# Design review: a nanobody against a predicted transglutaminase-like cysteine proteinase from Roseobacteraceae

Target sequence (possibly one domain of the protein): MKTLANMAGAISRSGWVGRISTSLIAGMSMTISVEVSQAGAFIPNQGRIAAPKAAATLCATYRWACAKSNRARSPELGKISAVNRKINRSTREISDDAQYRREDHWALPSRRGGDCEDFALLKKRELIGMGYAPDRLLLTTVLDRAGRPHAVLVARTENGDFVVDNLRDTIKPWNKTGYTFLRMQDPSAPHRWVSLNVKG

Starting nanobody sequence: QVQLVESGGGLVQAGGSLRLSCAASGSISRSNSMGWYRQAPGKQRELVAAITVLGNTNYADSVKGRFTISRDNAKNTVYLQMNSLKPGDTAVYYCNLLQLLRRSLEEYWGQGTQVTVSS

Here is the predicted structure of the unmutated complex.
């Protein structure tokens, strides 16, 4: 049939040009798709900022809290949840340990227990002891839903940032908390801090 | 100041079992964790399992349900029960001790023990 031969010739020329354009766009689209699917899962940051005043001596007092490690695993939600529940329930027993260092707010729990900063630090220590990466367990300052200063531990998993909170046993994605995120330890250099200024 | 001595490695058929042991001696703090890492040729050393003094455990996904870590705190000895072994479990297994001091983190490694799983 003469019509099929003529269409085959035209398709050949159009198909070559179309295939090149489509392939390039598809490759770019696939790359963009992957990045978009992960971007909302992690707390965006707005660059380096000074540590919170209460954290001024954190790294000198607790060197492990500011360490970076390439040999450790990313945190897993099940283990994070178990540690969060255990420490939230047992804080007073840990707080009966004597501690004379009172010049910073980020300290392991004392005789009265601890405030939100102290819980976050203790949870970080326990999770490091379980083999999780210190640079994926990020001390973070927030405003709670009432606008009050609060502190949490952010667990940076392969699938996003999750909030480990002394106010609740459940682990929530950062963007399901209703918190305003202020400053967080820098995942690339945890002795430094990054500005967040974003509502979860 | 801490020495780690592994034992229990060897050659085993796929589907078989091995038990690794690691005894720690020297100046060992109350606040520590012990564990096992492994390294296959051409690959990075990876965590297999870890256990804290309080009994909290962590397993690599590839070994969950097949391997069990346990410890004897009085002897500062950690054990890895390895069941349903696969050729992919072939590696040098290293004992690790991590001391979580208030101001510092001290890490110690054993010499390694070979585990070979044949088809």
């Amino acid at each position: 049939m003469k019509t099929l031969a003529n269409m085959a010739g035209a398709i050949s020329r159009s198909g070559w040009v179309g295939r090149i354009s489509t392939s390039l766009i598809a490759g770019m689209s696939m790359t963009i798709s992957v990045e978009v699917s992960q971007a909302g899962a992690f707390i965006p940051n707005q660059g380096r900022i000074a540590a919170p005043k209460a954290a001024a001596t954190l790294c000198a007092t607790y060197r492990w809290a500011c360490a970076k490690s390439n040999r450790a695993r990313s945190p897993e939600l099940g283990k994070i949840s178990a540690v969060n529940r255990k420490i939230n329930r047992s804080t007073r027993e840990i707080s009966d340990d004597a501690q004379y260092r009172r010049e910073d707010h980020w300290a392991l729990p004392s005789r009265r227990g601890g405030d939100c900063e102290d819980f976050a630090l203790l949870k970080k220590r326990e999770l490091i002891g379980m083999g999780y990466a210190p640079d994926r367990l990020l001390l973070t300052t927030v405003l709670d839903r009432a606008g009050r200063p609060h502190a949490v531990l952010v667990a940076r998993t392969e699938n996003g940032d999750f909030v480990v909170d002394n106010l609740r046993d459940t682990i929530k994605p950062w963007n399901k908390t209703g918190y305003t995120f202020l400053r967080m330890q820098d995942p690339s250099a945890p002795h430094r801090w990054v500005s967040l200024n974003v509502k979860g | 100041q801490v020495q780690l001595v592994e034992s229990g490695g060897g050659l085993v058929q796929a589907g078989g079992s091995l038990r690794l042991s690691c005894a720690a001696s020297g100046s060992i703090s109350r606040s520590n964790s012990m564990g096992w890492y492994r390294q296959a040729p051409g690959k990075q050393r990876e965590l297999v399992a870890a256990i804290t003094v309080l009994g909290n455990t962590n397993y690599a996904d590839s070994v969950k349900g097949r391997f069990t870590i346990s410890r004897d705190n009085a002897k500062n000895t950690v054990y890895l029960q390895m069941n349903s072994l696969k050729p992919g479990d072939t590696a040098v297994y290293y004992c690790n001790l991590l001391q979580l001091l208030r101001r510092s983190l001290e890490e110690y490694w054993g010499q390694g023990t070979q585990v070979t799983v044949s088809s």

The target site included the helical residues Arg63 and Trp64, Lys79 to Ile87, and Leu122 to Met130, along with loops bearing Arg71, Arg73 and Tyr132. All structures and binding effects here are a prediction model's estimates, and none was measured. Numbering runs sequentially along each chain, without an antibody scheme.

Each trial changed the nanobody and was compared with the working design, the best up to that point. The starting nanobody had no reliably modelled position on the target.

## Trial 1: Leu54→Arg

Leu54→Arg in CDR2 ranked worse and was dropped. It exchanged a hydrophobic side chain for a long, positive one, but neither version docked reliably, so contacts could not explain the result.

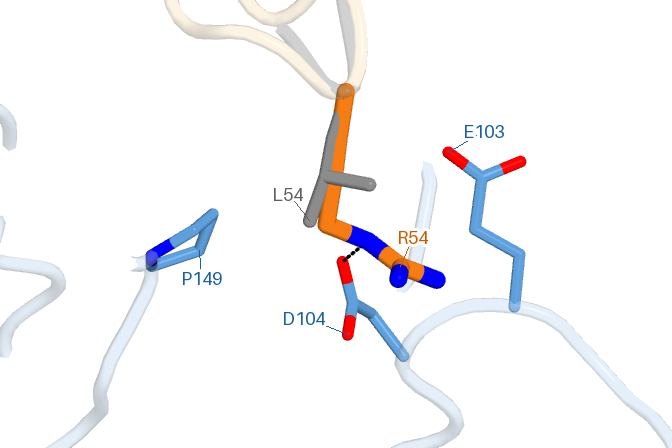
Leu54→Arg with target Glu103, Asp104 and Pro149, the old binder overlaid on the new pose; the old side chain is gray, the new one orange and target residues blue. In every panel, a dashed line is a polar contact in that particular model; the text counts only contacts that most of the models share.

## Trial 2: Leu100→His

With Leu100→His in CDR3, the ranking stayed about level. The polar ring left the binding mode as uncertain as before, and leucine was retained.

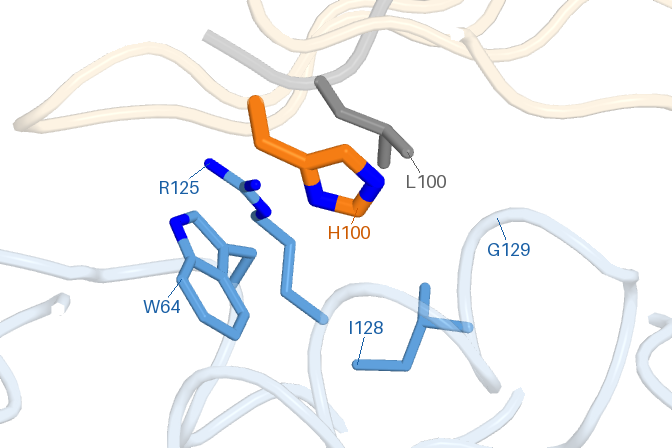
Leu100→His with target Trp64, Arg125, Ile128 and Gly129.

## Trial 3: Thr57→Glu and Leu98→Phe

Pairing Thr57→Glu in CDR2 with Leu98→Phe in CDR3 gave a poorer predicted binder. The added charge and aromatic bulk produced no dependable pose, and their effects could not be separated. Neither was kept.

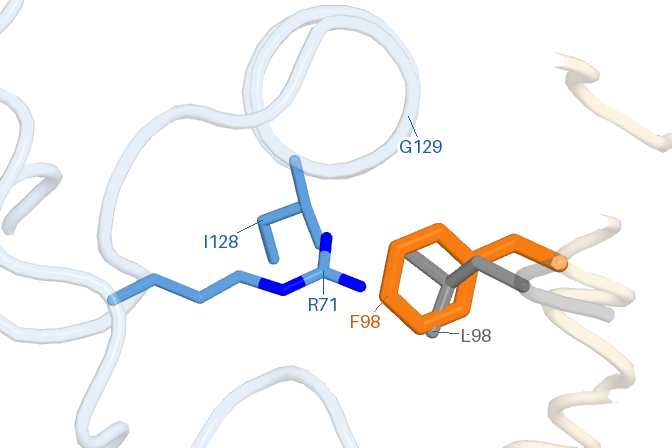
Leu98→Phe with target Arg71, Ile128 and Gly129.

## Trial 4: Ser33→Arg

Ser33→Arg in CDR1 ranked worse, so serine stayed. Arginine is much larger and charged, but with docking unresolved, no particular contact could be blamed.

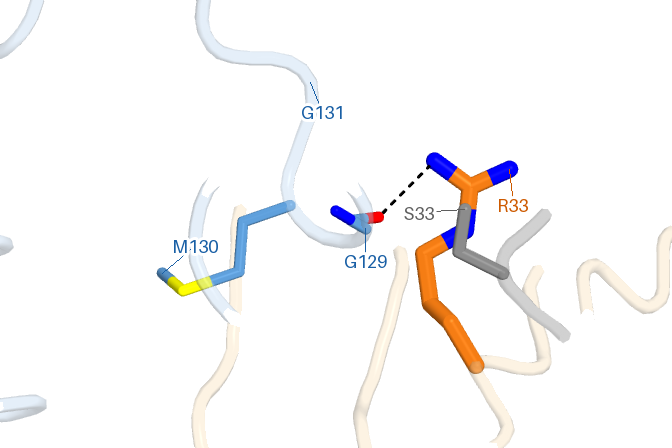
Ser33→Arg with target Gly129, Met130 and Gly131.

## Trial 5: Leu98→Thr

The CDR3 substitution Leu98→Thr made a poorer predicted binder and was set aside. The smaller, more polar side chain also left the nanobody without a clear placement.

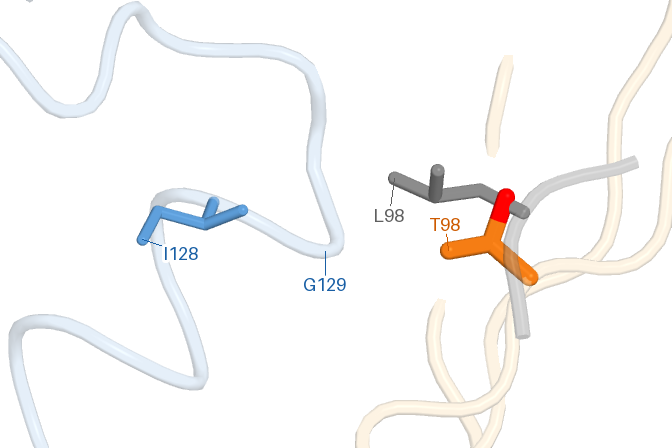
Leu98→Thr with target Ile128 and Gly129.

## Trial 6: Asn56→Val

Asn56→Val in CDR2 ranked worse. A short, branched hydrocarbon replaced a polar amide, with no trustworthy interface to interpret on either side of the change. The starting sequence remained the working design.

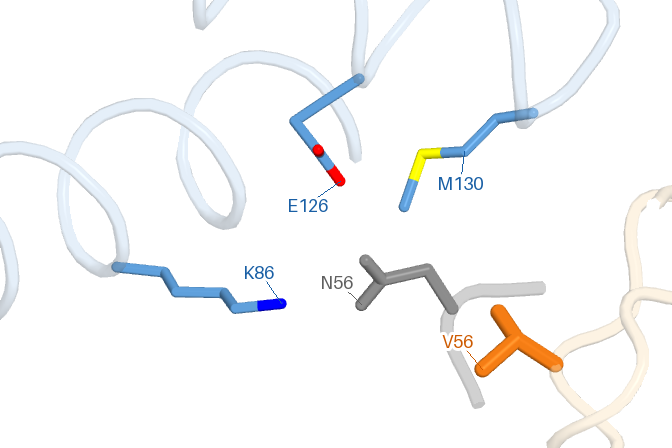
Asn56→Val with target Lys86, Glu126 and Met130.

## Trial 7: Thr52→Ser

Thr52→Ser in CDR2 gave a better predicted binder and became the working design. The nanobody now took up a defined position, with Ser52 hydrogen bonding to target Glu126 and resting against Gly129. Serine keeps threonine's hydroxyl but lacks its methyl group, which may have let the loop lie closer to the helix.

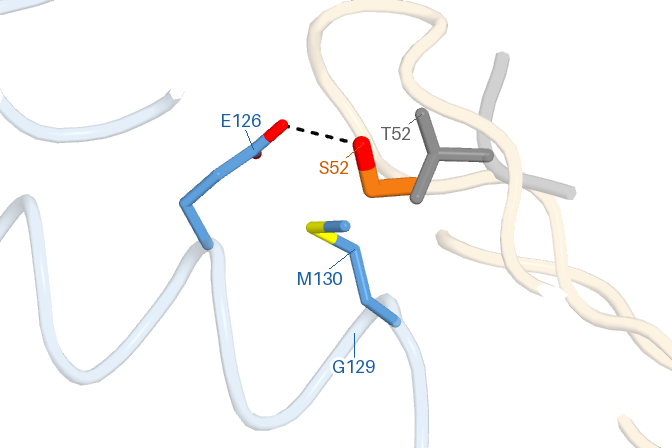
Thr52→Ser with target Glu126, Gly129 and Met130.

## Trial 8: Leu54→Tyr and Thr57→Glu

Together, the CDR2 substitutions Leu54→Tyr and Thr57→Glu ranked far worse and were discarded. Leu54 had sat against target Ile87 and Glu126, its backbone hydrogen bonding to Lys86 and Glu126, while the Thr57 backbone bonded to target Lys79. The variant lost that defined pose. Tyrosine may have fitted leucine's space badly, but the glutamate could equally have been responsible.

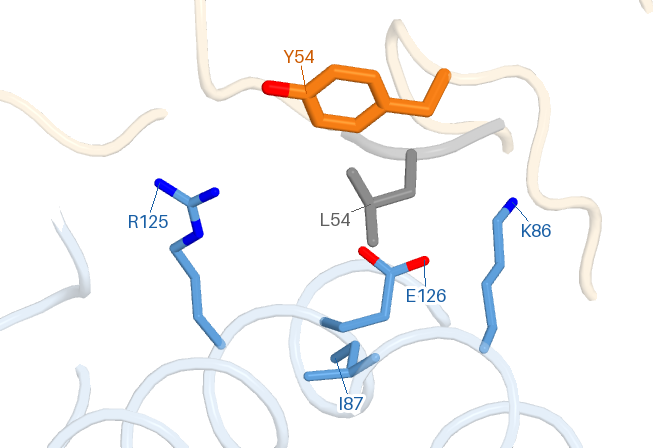
Leu54→Tyr with target Lys86, Ile87, Arg125 and Glu126, overlaid on the earlier pose.

## Trial 9: Arg102→Trp

Arg102→Trp in CDR3 yielded a far poorer predicted binder and was not kept. Arg102 had lain against target Tyr62, whereas the tryptophan variant could not be placed reliably. A rigid ring system may have been unable to follow the flexible arginine's path, or the charge may have mattered.

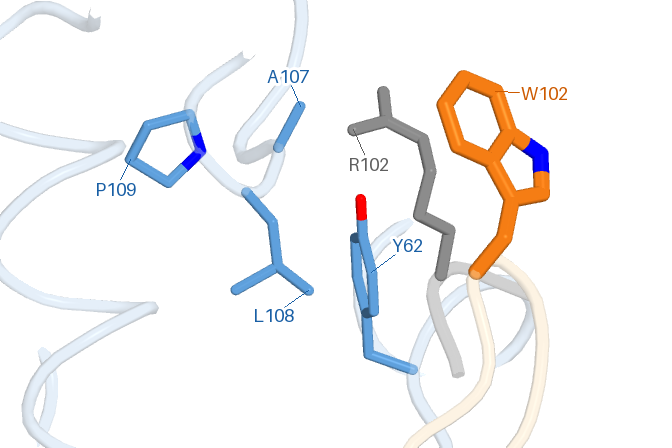
Arg102→Trp with target Tyr62, Ala107, Leu108 and Pro109, overlaid on the earlier pose.

## Trial 10: Leu98→Phe

Tried alone in the Ser52 design, Leu98→Phe ranked far worse, and leucine stayed. This CDR3 residue had only grazed target Ile128, yet docking became uncertain with phenylalanine. So light a contact explained little. Since threonine had also fared worse, leucine's shape may have helped organize the loop.

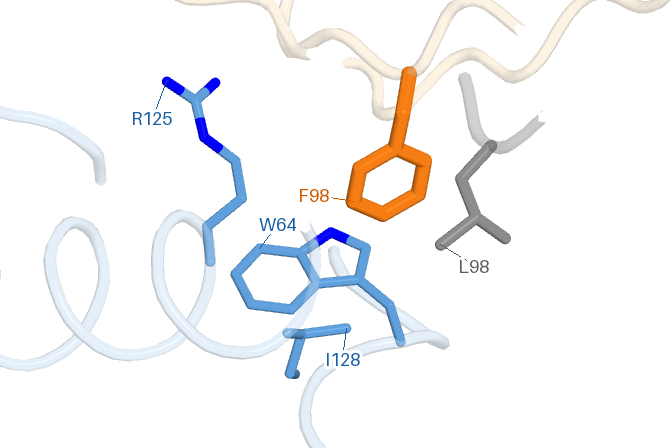
Leu98→Phe with target Trp64, Arg125 and Ile128.

## Trial 11: Arg103→Lys and Leu105→Ile

The CDR3 pair Arg103→Lys and Leu105→Ile was a far poorer predicted binder and was dropped. Arg103 had formed a backbone-to-backbone hydrogen bond with target Thr61, and Leu105 had leaned on target Arg63 and Trp64. Both substitutions were chemically conservative, yet the pose dissolved. The contacts did not reveal which was responsible.

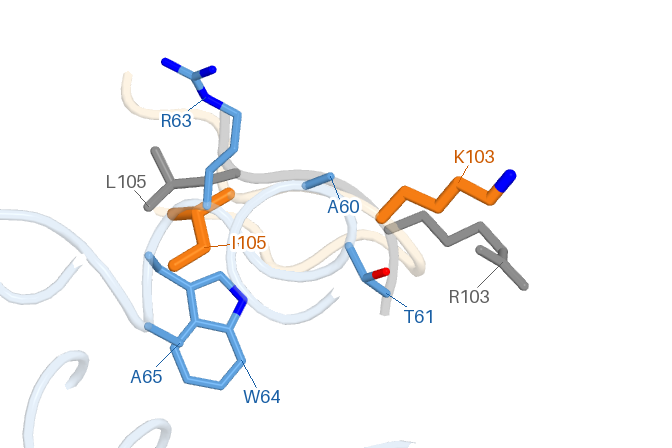
Arg103→Lys and Leu105→Ile with target Thr61, Arg63 and Trp64, overlaid on the earlier pose.

## Trial 12: Val53→Asp

Val53→Asp in CDR2 ranked far worse, so valine was retained. It had brushed target Arg125 and Glu126, and with aspartate the model no longer settled on a pose. A carboxylate beside Glu126 may have incurred repulsion and a desolvation cost that Arg125 could not offset.

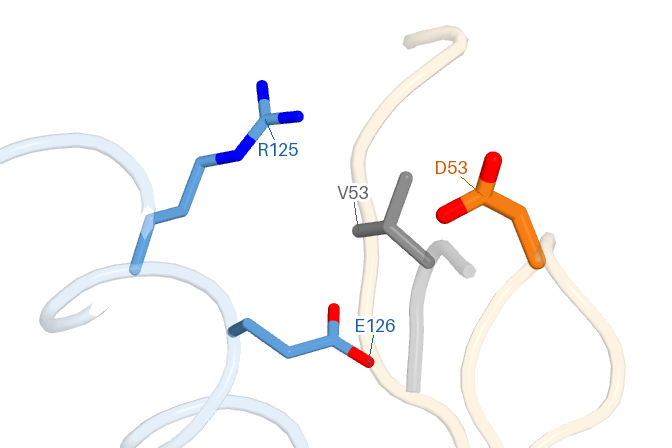
Val53→Asp with target Arg125 and Glu126, overlaid on the earlier pose.

## Trial 13: Leu105→Glu

Leu105→Glu in CDR3 produced a far better predicted binder and was carried forward. Leucine had contacted target Arg63 and Trp64, while glutamate only skimmed Trp64 and formed no salt bridge.

The gains lay elsewhere. Nanobody Ser31 hydrogen bonded to target Arg125, Ser33 bonded to the Gly129 backbone, and Asn56 met Val83, although the Leu54 backbone lost its bond to Glu126. The local contacts did not account for the improvement. Perhaps the nanobody reseated itself, or a negative charge suited this arginine-rich surface.

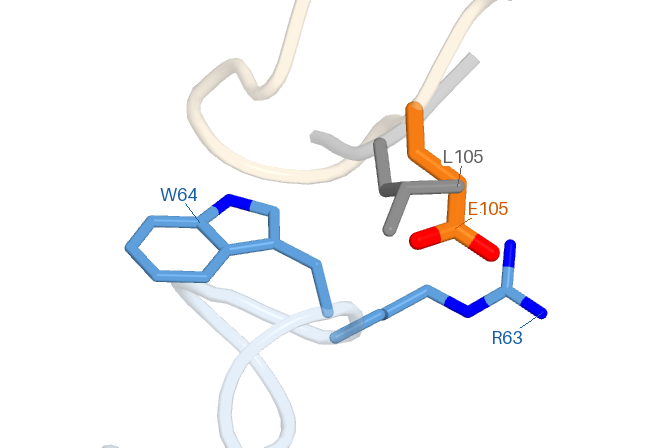
Leu105→Glu with target Arg63 and Trp64.

## Trial 14: Leu54→Asn

Leu54→Asn in CDR2 ranked far worse and was discarded. Leu54 had made a backbone hydrogen bond to target Lys86. Asparagine could in principle do the same, yet the docking became unreliable. Considered with the arginine and tyrosine variants, this suggested a preference for an aliphatic side chain here.

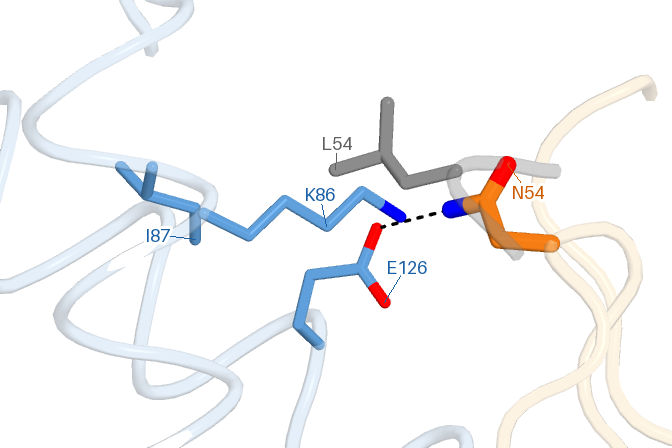
Leu54→Asn with target Lys86, Ile87 and Glu126.

## Trial 15: Leu100→Tyr

With Leu100→Tyr in CDR3, the nanobody was a far poorer predicted binder, so leucine remained. It had nestled among target Trp64, Arg125 and Ile128, and the tyrosine variant had no convincing placement. The larger ring may have crowded that space. Histidine had been neutral, but in a design with no established interface to disturb.

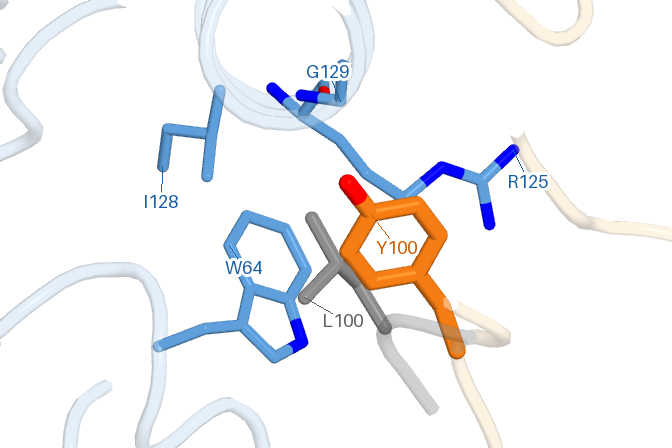
Leu100→Tyr with target Trp64, Arg125, Ile128 and Gly129, overlaid on the earlier pose.

## Trial 16: Asn56→Phe

Asn56→Phe in CDR2 ranked far better and entered the working design. Asparagine had touched target Val83 and Met130 and hydrogen bonded to Glu126. Phenylalanine gave up that bond but spread across Ala82, Val83, Lys86, Glu126 and Met130. Its ring probably covered nonpolar surface between the helices. Valine would have had less reach, though it was tried in a different background.

Elsewhere, the nanobody's Leu54 backbone regained its bond to target Glu126, and its Glu107 formed a salt bridge with Arg71. Hydrogen bonds from nanobody Ser33, Leu54 and Asn58 to target Gly129, Lys86 and Arg73, respectively, were lost.

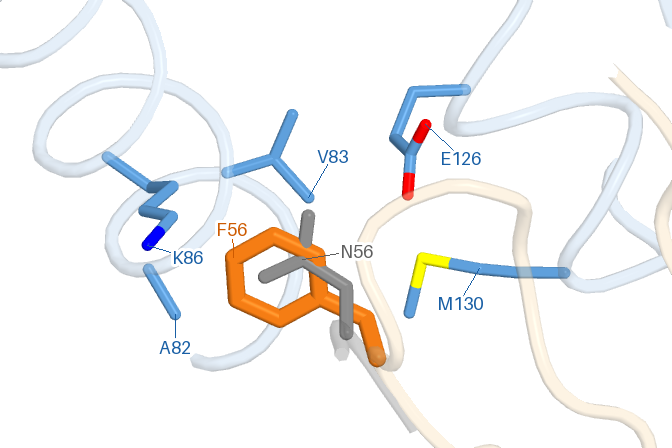
Asn56→Phe with target Ala82, Val83, Lys86, Glu126 and Met130.

## Trial 17: Gln99→Glu and Ser104→Pro

Combining Gln99→Glu and Ser104→Pro in CDR3 gave a better predicted binder, and both were kept. Gln99 had lacked a consistent partner, whereas Glu99 formed a salt bridge with target Arg71. Ser104 had grazed target Trp64, while Pro104 lay against Arg63 and may have stiffened the loop. Neither was tested alone, so the credit could not be divided.

The nanobody's Asp61 also gained a salt bridge with target Arg73, and its Ser52 and Leu98 closed onto Gly129. Its Leu100 left target Trp64 and Arg125, and Leu101 lost a backbone hydrogen bond to Trp64.

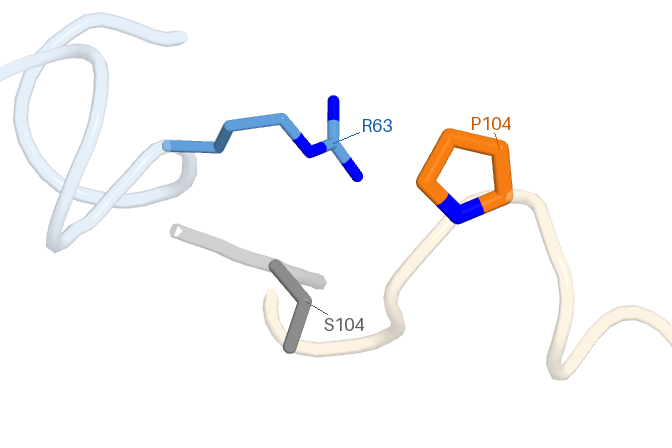
Ser104→Pro with target Arg63, the old binder overlaid on the new pose.

## The final design

The best design carried Thr52→Ser, Asn56→Phe, Gln99→Glu, Ser104→Pro and Leu105→Glu. It ranked far better than the start, with a confidently predicted interface.

Final nanobody sequence: QVQLVESGGGLVQAGGSLRLSCAASGSISRSNSMGWYRQAPGKQRELVAAISVLGFTNYADSVKGRFTISRDNAKNTVYLQMNSLKPGDTAVYYCNLLELLRRPEEEYWGQGTQVTVSS

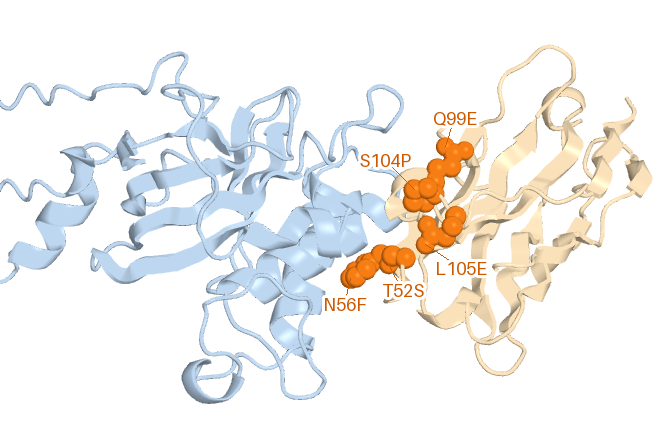
The final complex, with the target pale blue, the binder pale orange and side chains that differ from the start as orange spheres.

## What this target wants from a binder

The predictions favored a closely fitted CDR2 against the target's helices. That meant a small hydroxyl at nanobody position 52 for target Glu126, valine at 53 beside Arg125, leucine at 54 against Ile87 and Leu122, and an aromatic ring at 56 over Val83, Lys86 and Met130. Nanobody residues 57 to 59 extended the interface through hydrogen bonds to target Lys79, Met130, Tyr132 and Arg73.

In CDR3, the models favored leucines at 98, 100 and 101, which together covered target Trp64, Ile128, Gly129 and Pro134. Acidic nanobody residues Glu99 and Asp61 complemented target Arg71 and Arg73, although framework Lys64 left a like charge near Arg73. Glutamate at 105 was strongly favored for unclear reasons, and Pro104 was supported only together with Glu99.

The predictions argued against aspartate at nanobody position 53, polar or charged replacements at 54, and phenylalanine at 98, tyrosine at 100 or tryptophan at 102. Aromatic bulk helped only at 56, where the target appeared to offer a broad surface to cover.